Side-chain replacements in a minibinder designed against arsenate reductase

The target was arsenate reductase from Pseudomonadota, with the sequence: MTSHITLYGLKNCDTMRKAGRWLTQAGLDWQLHDWRRDGVPAALLRELAGKLGWEKLLNRTSQTWRQLPEAERQALLQASGAEAQARALKLMQAHPALIRRPVLQLRTEKEGKTRFLLRFSPETYAEFFAGNNF

The starting design was a minibinder of 80 residues: PSEVEILEKILDVLLRIAFEVVGFRNPELLREVRRIEREYRRKRRERKLNKKIIKRLMKEVLKILKRARKKEEKEEEKSQ

The predicted pose of the binder on its target:
Amino acid sequence: MTSHITLYGLKNCDTMRKAGRWLTQAGLDWQLHDWRRDGVPAALLRELAGKLGWEKLLNRTSQTWRQLPEAERQALLQASGAEAQARALKLMQAHPALIRRPVLQLRTEKEGKTRFLLRFSPETYAEFFAGNNF
Amino acid sequence: PSEVEILEKILDVLLRIAFEVVGFRNPELLREVRRIEREYRRKRRERKLNKKIIKRLMKEVLKILKRARKKEEKEEEKSQ
């Protein structure tokens, strides 16, 4: 097997534990990238936003979002295009709890391709791996 | 574990999901899932599973899941 599986999120989240357990039970080797412990690299966030869309990545239903200063929320909500993305990514770097979790990454060395899946369910994970080379 | 063993575990999960999603409400689709499961179990017993065969079976299960979900979407639209 020449593939690398990474699970991004916050370590002590229930859905992160469920996703990790699924991967382990399937016999897949995987690594945890905890945003708080390991950081939120700008280049990685740009890649995620490019492939998933920043709107899907940003969790605006979280308490963290509600506790942001109103000016920061309004600046993002009133922006568009590249400015909106840049503002959203900056917020997610400052407040990793705003990043929807888990984010599953599959990178295959043979193809040099990276694929992402946002959020966990047993069904979507099984379908993801069934539909991709790994 | 080997690639074949990992793929088998994933197909096992997919088949379980397919039985749950299809259920007895969709006898045509249920019959298709059962046919795939029988072929999978037979080839496993005969030690004839390989990566290509398992991926083909997975693709068939994914098609069934797509069809089952499409039927559910139409039923929900009727209830609205």
């Amino acid at each position: 097997m020449t593939s690398h599986i990474t699970l991004y999120g916050l370590k002590n989240c229930d859905t992160m534990r469920k996703a990790g357990r699924w991967l382990t039970q399937a016999g897949l080797d995987w690594q945890l990238h905890d945003w708080r412990r390991d950081g939120v690299p700008a280049a990685l966030l740009r890649e995620l936003a490019g492939k998933l869309g920043w709107e899907k990545l940003l969790n605006r239903t979280s308490q963290t979002w509600r506790q942001l200063p109103e000016a920061e929320r309004q600046a993002l909500l009133q922006a568009s295009g590249a400015e909106a993305q840049a503002r959203a990514l900056k917020l997610m770097q400052a407040h990793p709890a705003l990043i929807r979790r888990p984010v599953l990454q599959l990178r295959t060395e043979k193809e040099g391709k990276t694929r992402f899946l946002l959020r966990f369910s047993p069904e979507t994970y099984a379908e993801f791996f069934a539909g991709n080379n790994f | 574990p080997s690639e074949v063993e990992i793929l088998e575990k994933i197909l096992d999960v997919l088949l379980r999901i397919a039985f749950e999603v299809v259920g007895f409400r969709n006898p045509e689709l249920l019959r298709e899932v059962r046919r795939i499961e029988r072929e999978y179990r037979r080839k496993r017993r005969e030690r004839k599973l390989n990566k290509k065969i398992i991926k083909r079976l997975m693709k068939e299960v994914l098609k069934i899941l797509k069809r089952a979900r499409k039927k559910e979407e139409k039923e929900e639209e009727k209830s609205q």

All structures and changes in binding described here were computed, and none was measured.

Introducing Ile6 to Gln and Arg69 to Ser into the binder lowered its predicted affinity relative to the starting design, which served as the working design. Ile6, in the binder's first helix, had rested against the target's Leu28 and Phe134, while Arg69, in the third helix, had formed a salt bridge with the target's Glu127. The variant could not be placed reliably on the target. A polar amide in a hydrophobic site and the loss of a charge pair were both plausible causes.

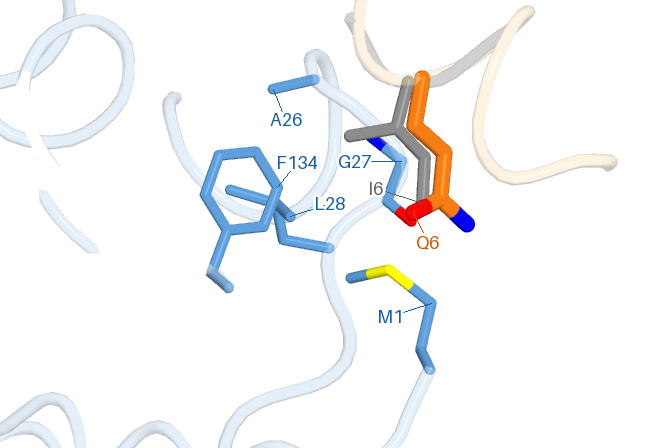
Ile6 to Gln superposed on the earlier pose near target Leu28 and Phe134, with the old side chain gray, the new one orange and target residues blue. Throughout, dashed lines are the polar contacts of just the one model drawn; the text goes by what most predictions agree on, which may be fewer bonds.

The modelled interaction of the variant with Glu3 to Thr and Leu14 to Phe lost strength against the working design. In the first helix, Glu3 had touched the target's Met1, and Leu14 had lain across its Ala126, Glu127 and Ala130. No dependable binding arrangement emerged. A rigid aromatic ring may have fitted poorly against this target helix, although the replacement at position 3 could also have contributed.

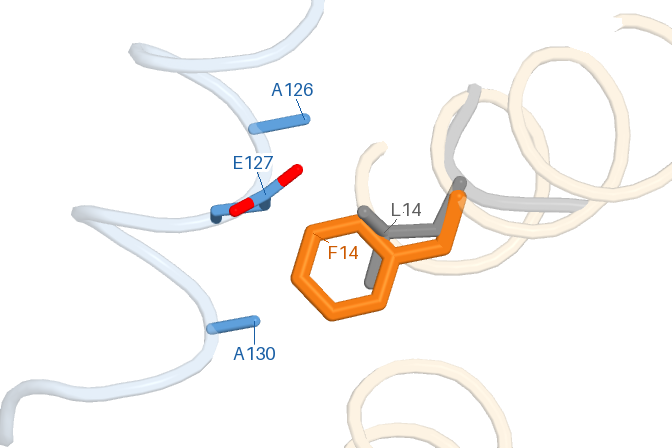
Leu14 to Phe superposed on the earlier pose, beside target Ala126, Glu127 and Ala130.

Glu3 to Gly with Leu62 to Tyr left the design a weaker binder in the prediction. Leu62, in the third helix, had contacted the target's Glu127 and Ala130, but the variant's position on the target was uncertain. Glycine removed the side chain that had reached the target's Met1 and tends to loosen helices, whereas tyrosine added bulk. Their effects could not be separated.

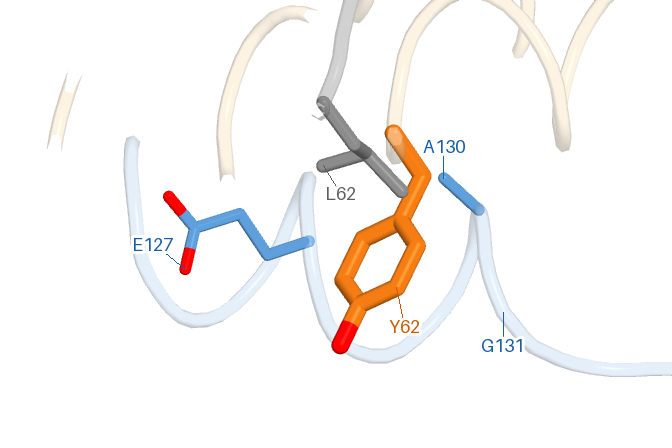
Leu62 to Tyr, with target Glu127, Ala130 and Gly131.

Computationally, the binder carrying Ile10 to Leu bound far less favorably than the working design. Ile10 had sat in the first helix against the target's Ala126 and Phe134, and with leucine there the complex could no longer be modelled with confidence. The two side chains are isomers of similar hydrophobicity that branch at different carbons, so this position appeared to be sensitive to shape.

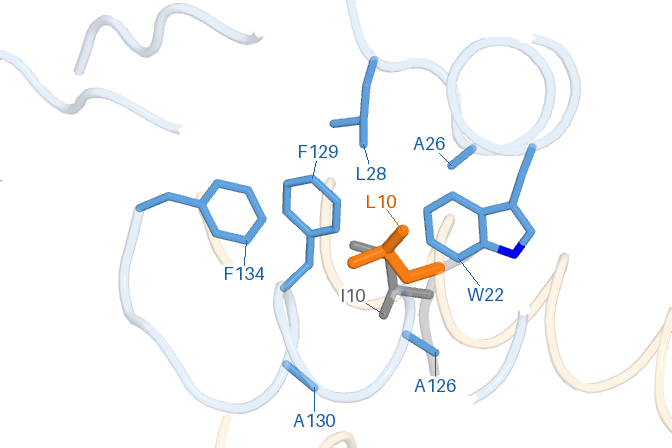
Ile10 to Leu among target Trp22, Ala126, Phe129 and Phe134.

Introducing Met58 to Tyr and Leu62 to Lys reduced the predicted affinity. These residues, a turn apart in the third helix, had both covered the target's Ala130, and Leu62 had also met its Glu127. Although lysine might in principle pair with that glutamate, no reliable pose was found. Flexible, nonpolar side chains probably suited the alanine's methyl group better than a large ring alongside a charge.

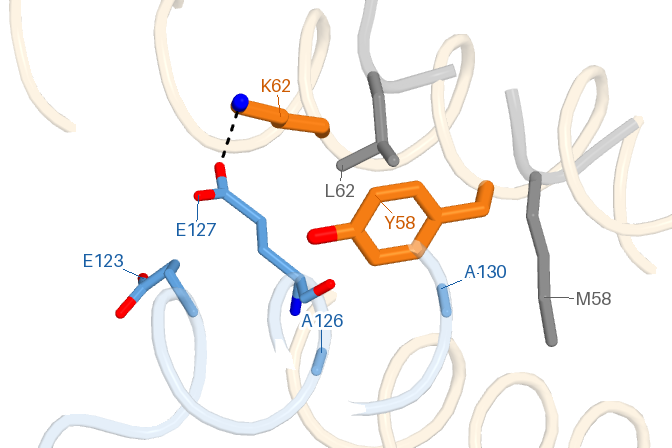
Met58 to Tyr and Leu62 to Lys, facing target Glu123, Ala126, Glu127 and Ala130.

The interaction computed for the variant with Leu14 to Ala and Met58 to Gln was weaker than that of the working design. The original residues had converged on the target's Ala130 from different helices, and the variant had no well-defined placement. Shortening one and making the other polar presumably stripped hydrophobic cover from this patch. The starting sequence remained the working design.

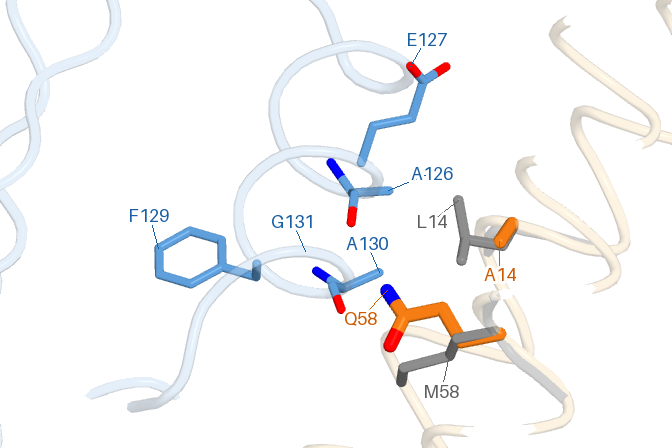
Leu14 to Ala and Met58 to Gln superposed on the earlier pose, near target Ala126, Glu127 and Ala130.

Ile17 to His made the design a much stronger predicted binder. Isoleucine, in the first helix, had merely leaned on the target's Glu123, whereas histidine donated a hydrogen bond to it and lay against Pro122. An imidazole ring offers both a polar nitrogen and a flat face, which likely suited a carboxylate next to a proline. The whole binder also shifted, bringing its Ile10 and Val13 onto the target's Trp22 and its Glu3 onto Phe134. In exchange, Pro1 left the target's Gly27, and Glu127 lost both its contact with Leu14 and its salt bridge with Arg69. This variant became the working design.

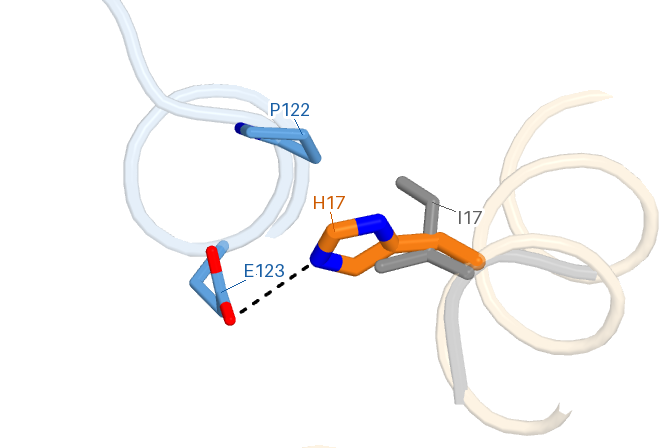
Ile17 to His beside target Pro122 and Glu123, with the old binder superposed on the new pose.

Computationally, the binder carrying Lys55 to Arg bound comparably to the working design. Lys55, in the third helix, had touched the target's Ala130 and hydrogen-bonded to its backbone. Arginine kept the bond but not the packing, while the binder's His17 settled against the target's Glu123. Either basic residue seemed able to serve the backbone carbonyl, and lysine was retained.

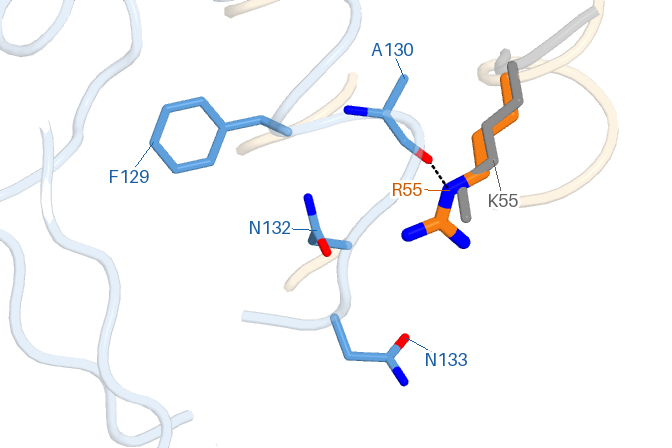
Lys55 to Arg near target Phe129, Ala130, Asn132 and Asn133.

Introducing His17 to Asn and Met58 to Lys sharply lowered the predicted affinity. His17 had engaged the target's Pro122 and Glu123, and Met58 had by then covered both Ala126 and Ala130. The variant yielded no trustworthy pose. Asparagine can donate a hydrogen bond but lacks histidine's ring, and lysine brought a charge to a nonpolar patch, so either could have been responsible.

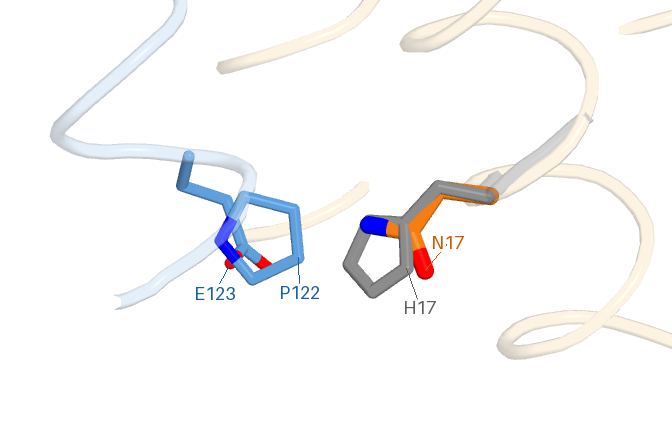
His17 to Asn superposed on the earlier pose, with target Pro122 and Glu123.

The modelled interaction of the variant with Glu5 to Gln and Lys9 to Asn gained strength over the working design. Position 5, in the first helix, had no persistent contact with the target in either form. Lys9 had rested on the target's Ala26, and asparagine kept that contact while adding a hydrogen bond to its backbone. The binder's Ile10 also reached Ala26 and His17 packed against Glu123, while Val13 drew away from Trp22 and Gln25. A short amide is well suited to bonding with exposed backbone, but the gain could not be assigned to it alone. Both replacements were carried forward.

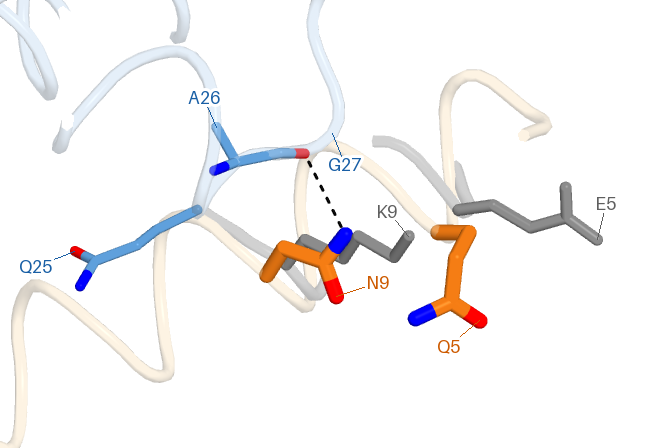
Lys9 to Asn and Glu5 to Gln, with target Gln25, Ala26 and Gly27.

Met58 to Glu with Arg69 to Tyr left a binder predicted to be weaker. Glutamate stayed on the target's Ala126 and bonded to the backbone of Glu127, but gave up methionine's contact with Ala130. Arg69, which had come to form a salt bridge with the target's Glu123, gave way to a tyrosine that touched and hydrogen-bonded to the same residue. The binder's Val13 regained Gln25, while His17 lost its packing on Glu123. Adding a negative charge and removing a positive one opposite an acidic helix probably outweighed the new bonds.

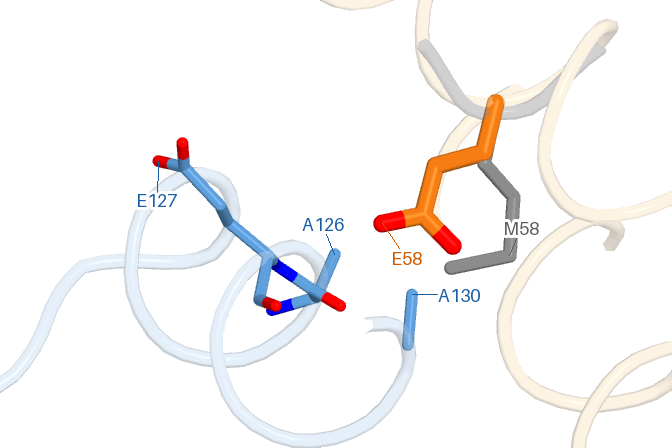
Met58 to Glu, facing target Ala126, Glu127 and Ala130.

Computationally, the binder carrying Ile6 to Val and Lys55 to Arg bound about as well as the working design. Valine preserved the contacts with the target's Leu28 and Phe134, suggesting that a smaller branched side chain sufficed. Arginine added a backbone hydrogen bond at the target's Ala130, which lysine now only touched, but the pair brought no net benefit and was not kept.

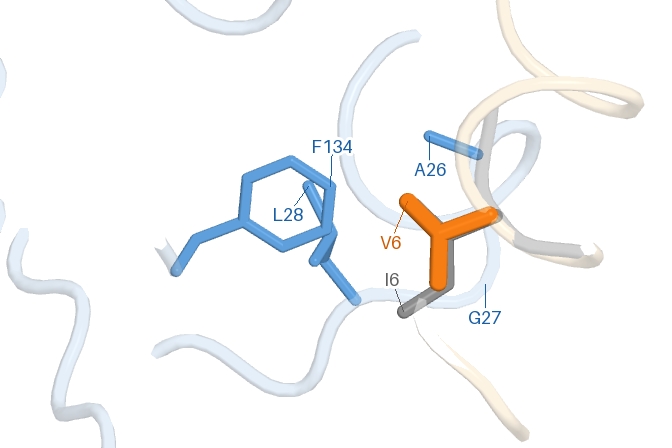
Ile6 to Val near target Ala26, Gly27, Leu28 and Phe134.

Introducing Val13 to Met and Met58 to Ile raised the predicted affinity. Valine had only grazed the target's Trp22 and Gln25, whereas methionine packed against both and against Ala26. Isoleucine covered Ala126 and Ala130 as its predecessor had, and the binder's Pro1 returned to the target's Gly27. The contacts suggested that a longer, flexible side chain at position 13 had filled a gap, although neither replacement was tested alone. Both entered the working design.

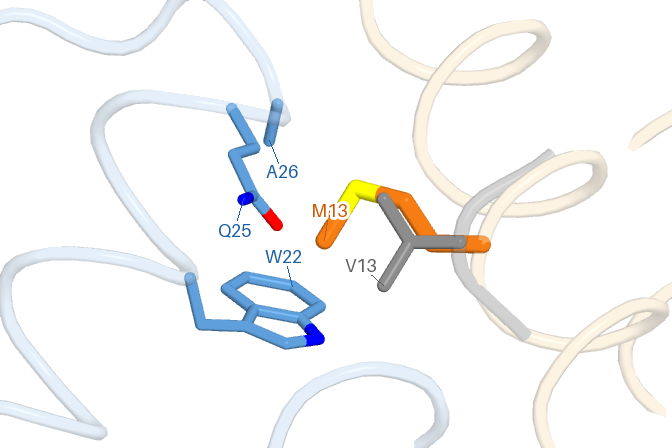
Val13 to Met against target Trp22, Gln25 and Ala26.

The computed interaction of the Lys59 to Tyr variant kept the strength of the working design. Lysine, in the third helix, had made no lasting contact with the target, while tyrosine reached its Ala130 and hydrogen-bonded to the backbone of Gly131. These additions did not translate into a gain, perhaps because they lay at the exposed rim of the site, and Lys59 stayed.

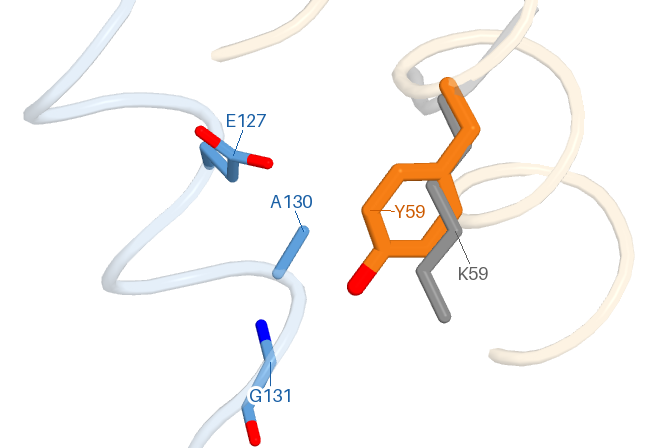
Lys59 to Tyr near target Glu127, Ala130 and Gly131.

Asn9 to Ser with Leu65 to Val left an about equally good binder by prediction. Serine still touched the target's Ala26 but lacked the backbone hydrogen bond, and valine, in the third helix, met the target's Glu123 as leucine had. That bond therefore appeared dispensable in this setting, which argued against crediting it with all of the earlier gain. Neither replacement was adopted.

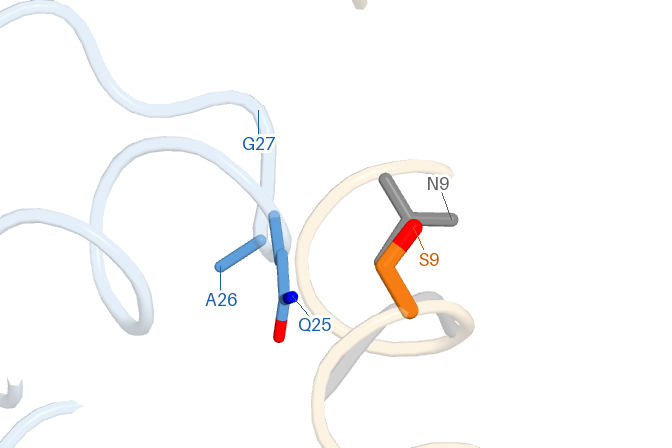
Asn9 to Ser beside target Gln25, Ala26 and Gly27.

Computationally, the binder carrying Glu3 to Lys and Ile6 to Val bound on a par with the working design. Lysine kept glutamate's contact with the target's Phe134 and added a hydrogen bond to its backbone, while valine touched Ala26 as well as Leu28 and Phe134. This end of the first helix seemed to tolerate both a charge reversal and a smaller hydrophobic residue. The working design was unchanged.

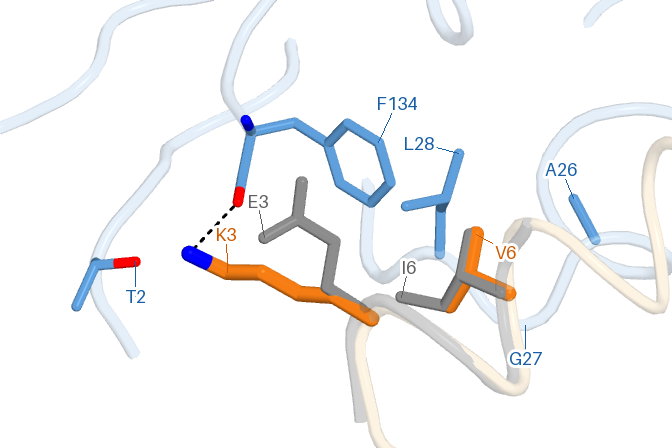
Glu3 to Lys and Ile6 to Val, with target Ala26, Leu28 and Phe134.

Introducing Leu7 to Val and Met13 to Trp lowered the predicted affinity. Valine maintained leucine's contact with the target's Phe134. Tryptophan, however, abandoned Trp22, Gln25 and Ala26 for Pro122, which the binder's His17 no longer touched. New contacts from Lys55 to the backbone of the target's Asn132 and from Lys59 to Ala130 did not compensate. The indole was probably too large for the space methionine had filled, though a cost from valine could not be excluded.

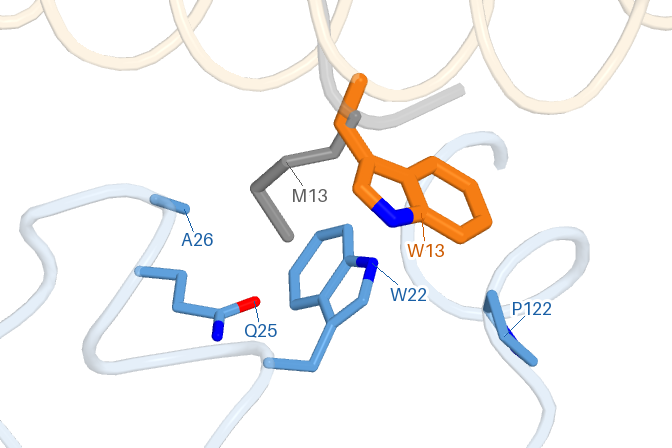
Met13 to Trp among target Trp22, Gln25, Ala26 and Pro122.

The modelled interaction of the variant with Lys55 to Arg and Leu62 to Tyr matched that of the working design. Arginine stayed on the target's Ala130 and added backbone hydrogen bonds to Phe129, Ala130 and Asn132. Tyrosine retained leucine's contacts with Glu123 and Glu127 and also reached Thr124. The binder's Leu14 gained Glu123 and Lys59 gained Ala130, while His17 lost its packing on Glu123. Tyrosine could thus be accommodated here, so the earlier loss may have reflected Gly3 or the original pose. The pair was not carried forward.

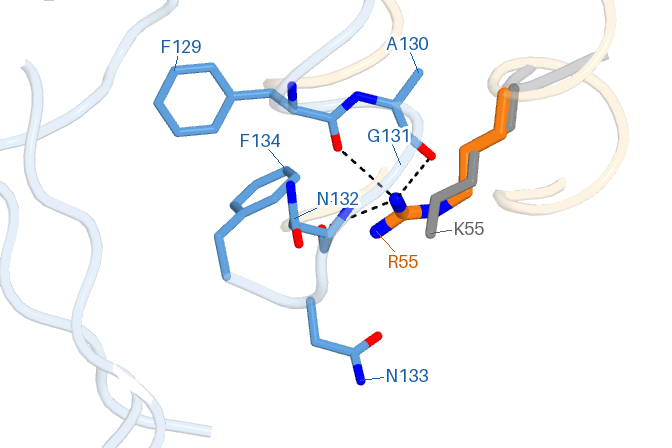
Lys55 to Arg, with the target segment from Phe129 to Phe134.

Lys55 to Arg with Leu65 to Met left the binder's predicted strength essentially unchanged. Arginine hydrogen-bonded to the backbone of the target's Ala130 and Asn132, where lysine had only touched Ala130, and methionine took over leucine's contact with Glu123. Extra bonds from position 55 again brought no advantage, possibly because water competes well for such exposed groups. Neither replacement was retained.

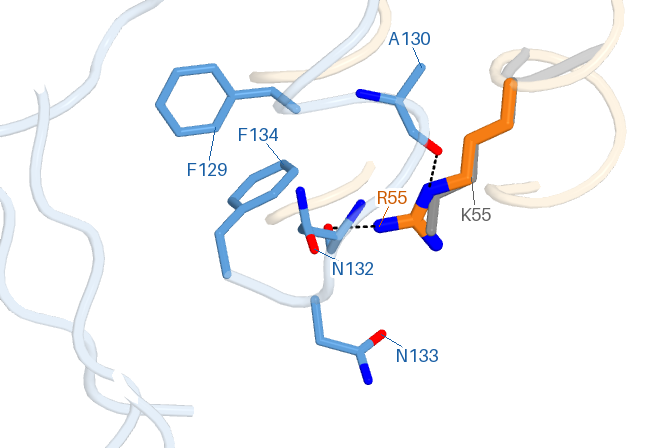
Lys55 to Arg beside target Phe129, Ala130, Asn132 and Asn133.

The best design overall combined Glu5 to Gln, Lys9 to Asn, Val13 to Met, Ile17 to His and Met58 to Ile. Its interface was modelled with confidence, and it was predicted to bind far better than the starting design. Its sequence was: PSEVQILENILDMLLRHAFEVVGFRNPELLREVRRIEREYRRKRRERKLNKKIIKRLIKEVLKILKRARKKEEKEEEKSQ

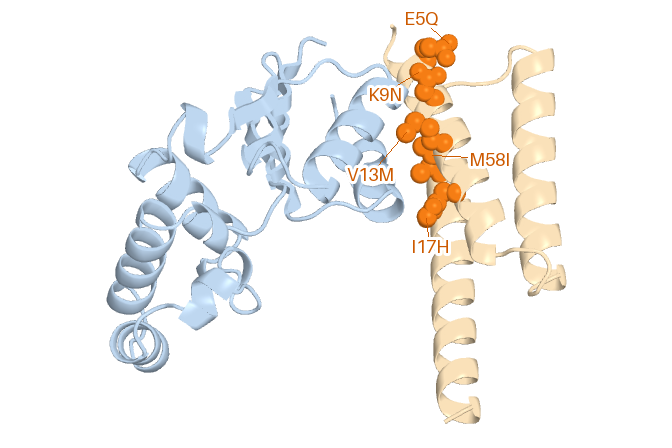
The final complex, with the target pale blue, the binder pale orange and side chains that differ from the start as orange spheres.

Taken together, the predictions favored a binder whose first and third helices covered the target's Trp22 to Leu28 and Pro122 to Phe134 segments with closely fitted, mostly nonpolar side chains. The clearest preferences were for histidine at binder position 17, against the target's Pro122 and Glu123, and for isoleucine at position 10, among Trp22, Ala126 and Phe129. Evidence from paired replacements favored methionine at position 13 over Trp22, Gln25 and Ala26, isoleucine or valine at position 6 against Leu28 and Phe134, and leucine at position 14 with isoleucine or methionine at position 58 over the Ala126 and Ala130 patch. At the edges, it supported a small polar residue at position 9 and arginine at position 69, opposite the target's glutamates.

Positions 3, 55, 59, 62 and 65 accepted some substitution once His17 was in place, but added hydrogen bonds at the rim did not by themselves improve predicted binding. The predictions disfavored leucine at position 10 and, less certainly because other replacements accompanied them, glutamine at position 6, tryptophan at 13, alanine or phenylalanine at 14, asparagine at 17, polar or charged residues at 58, and removal of the positive charge at 69.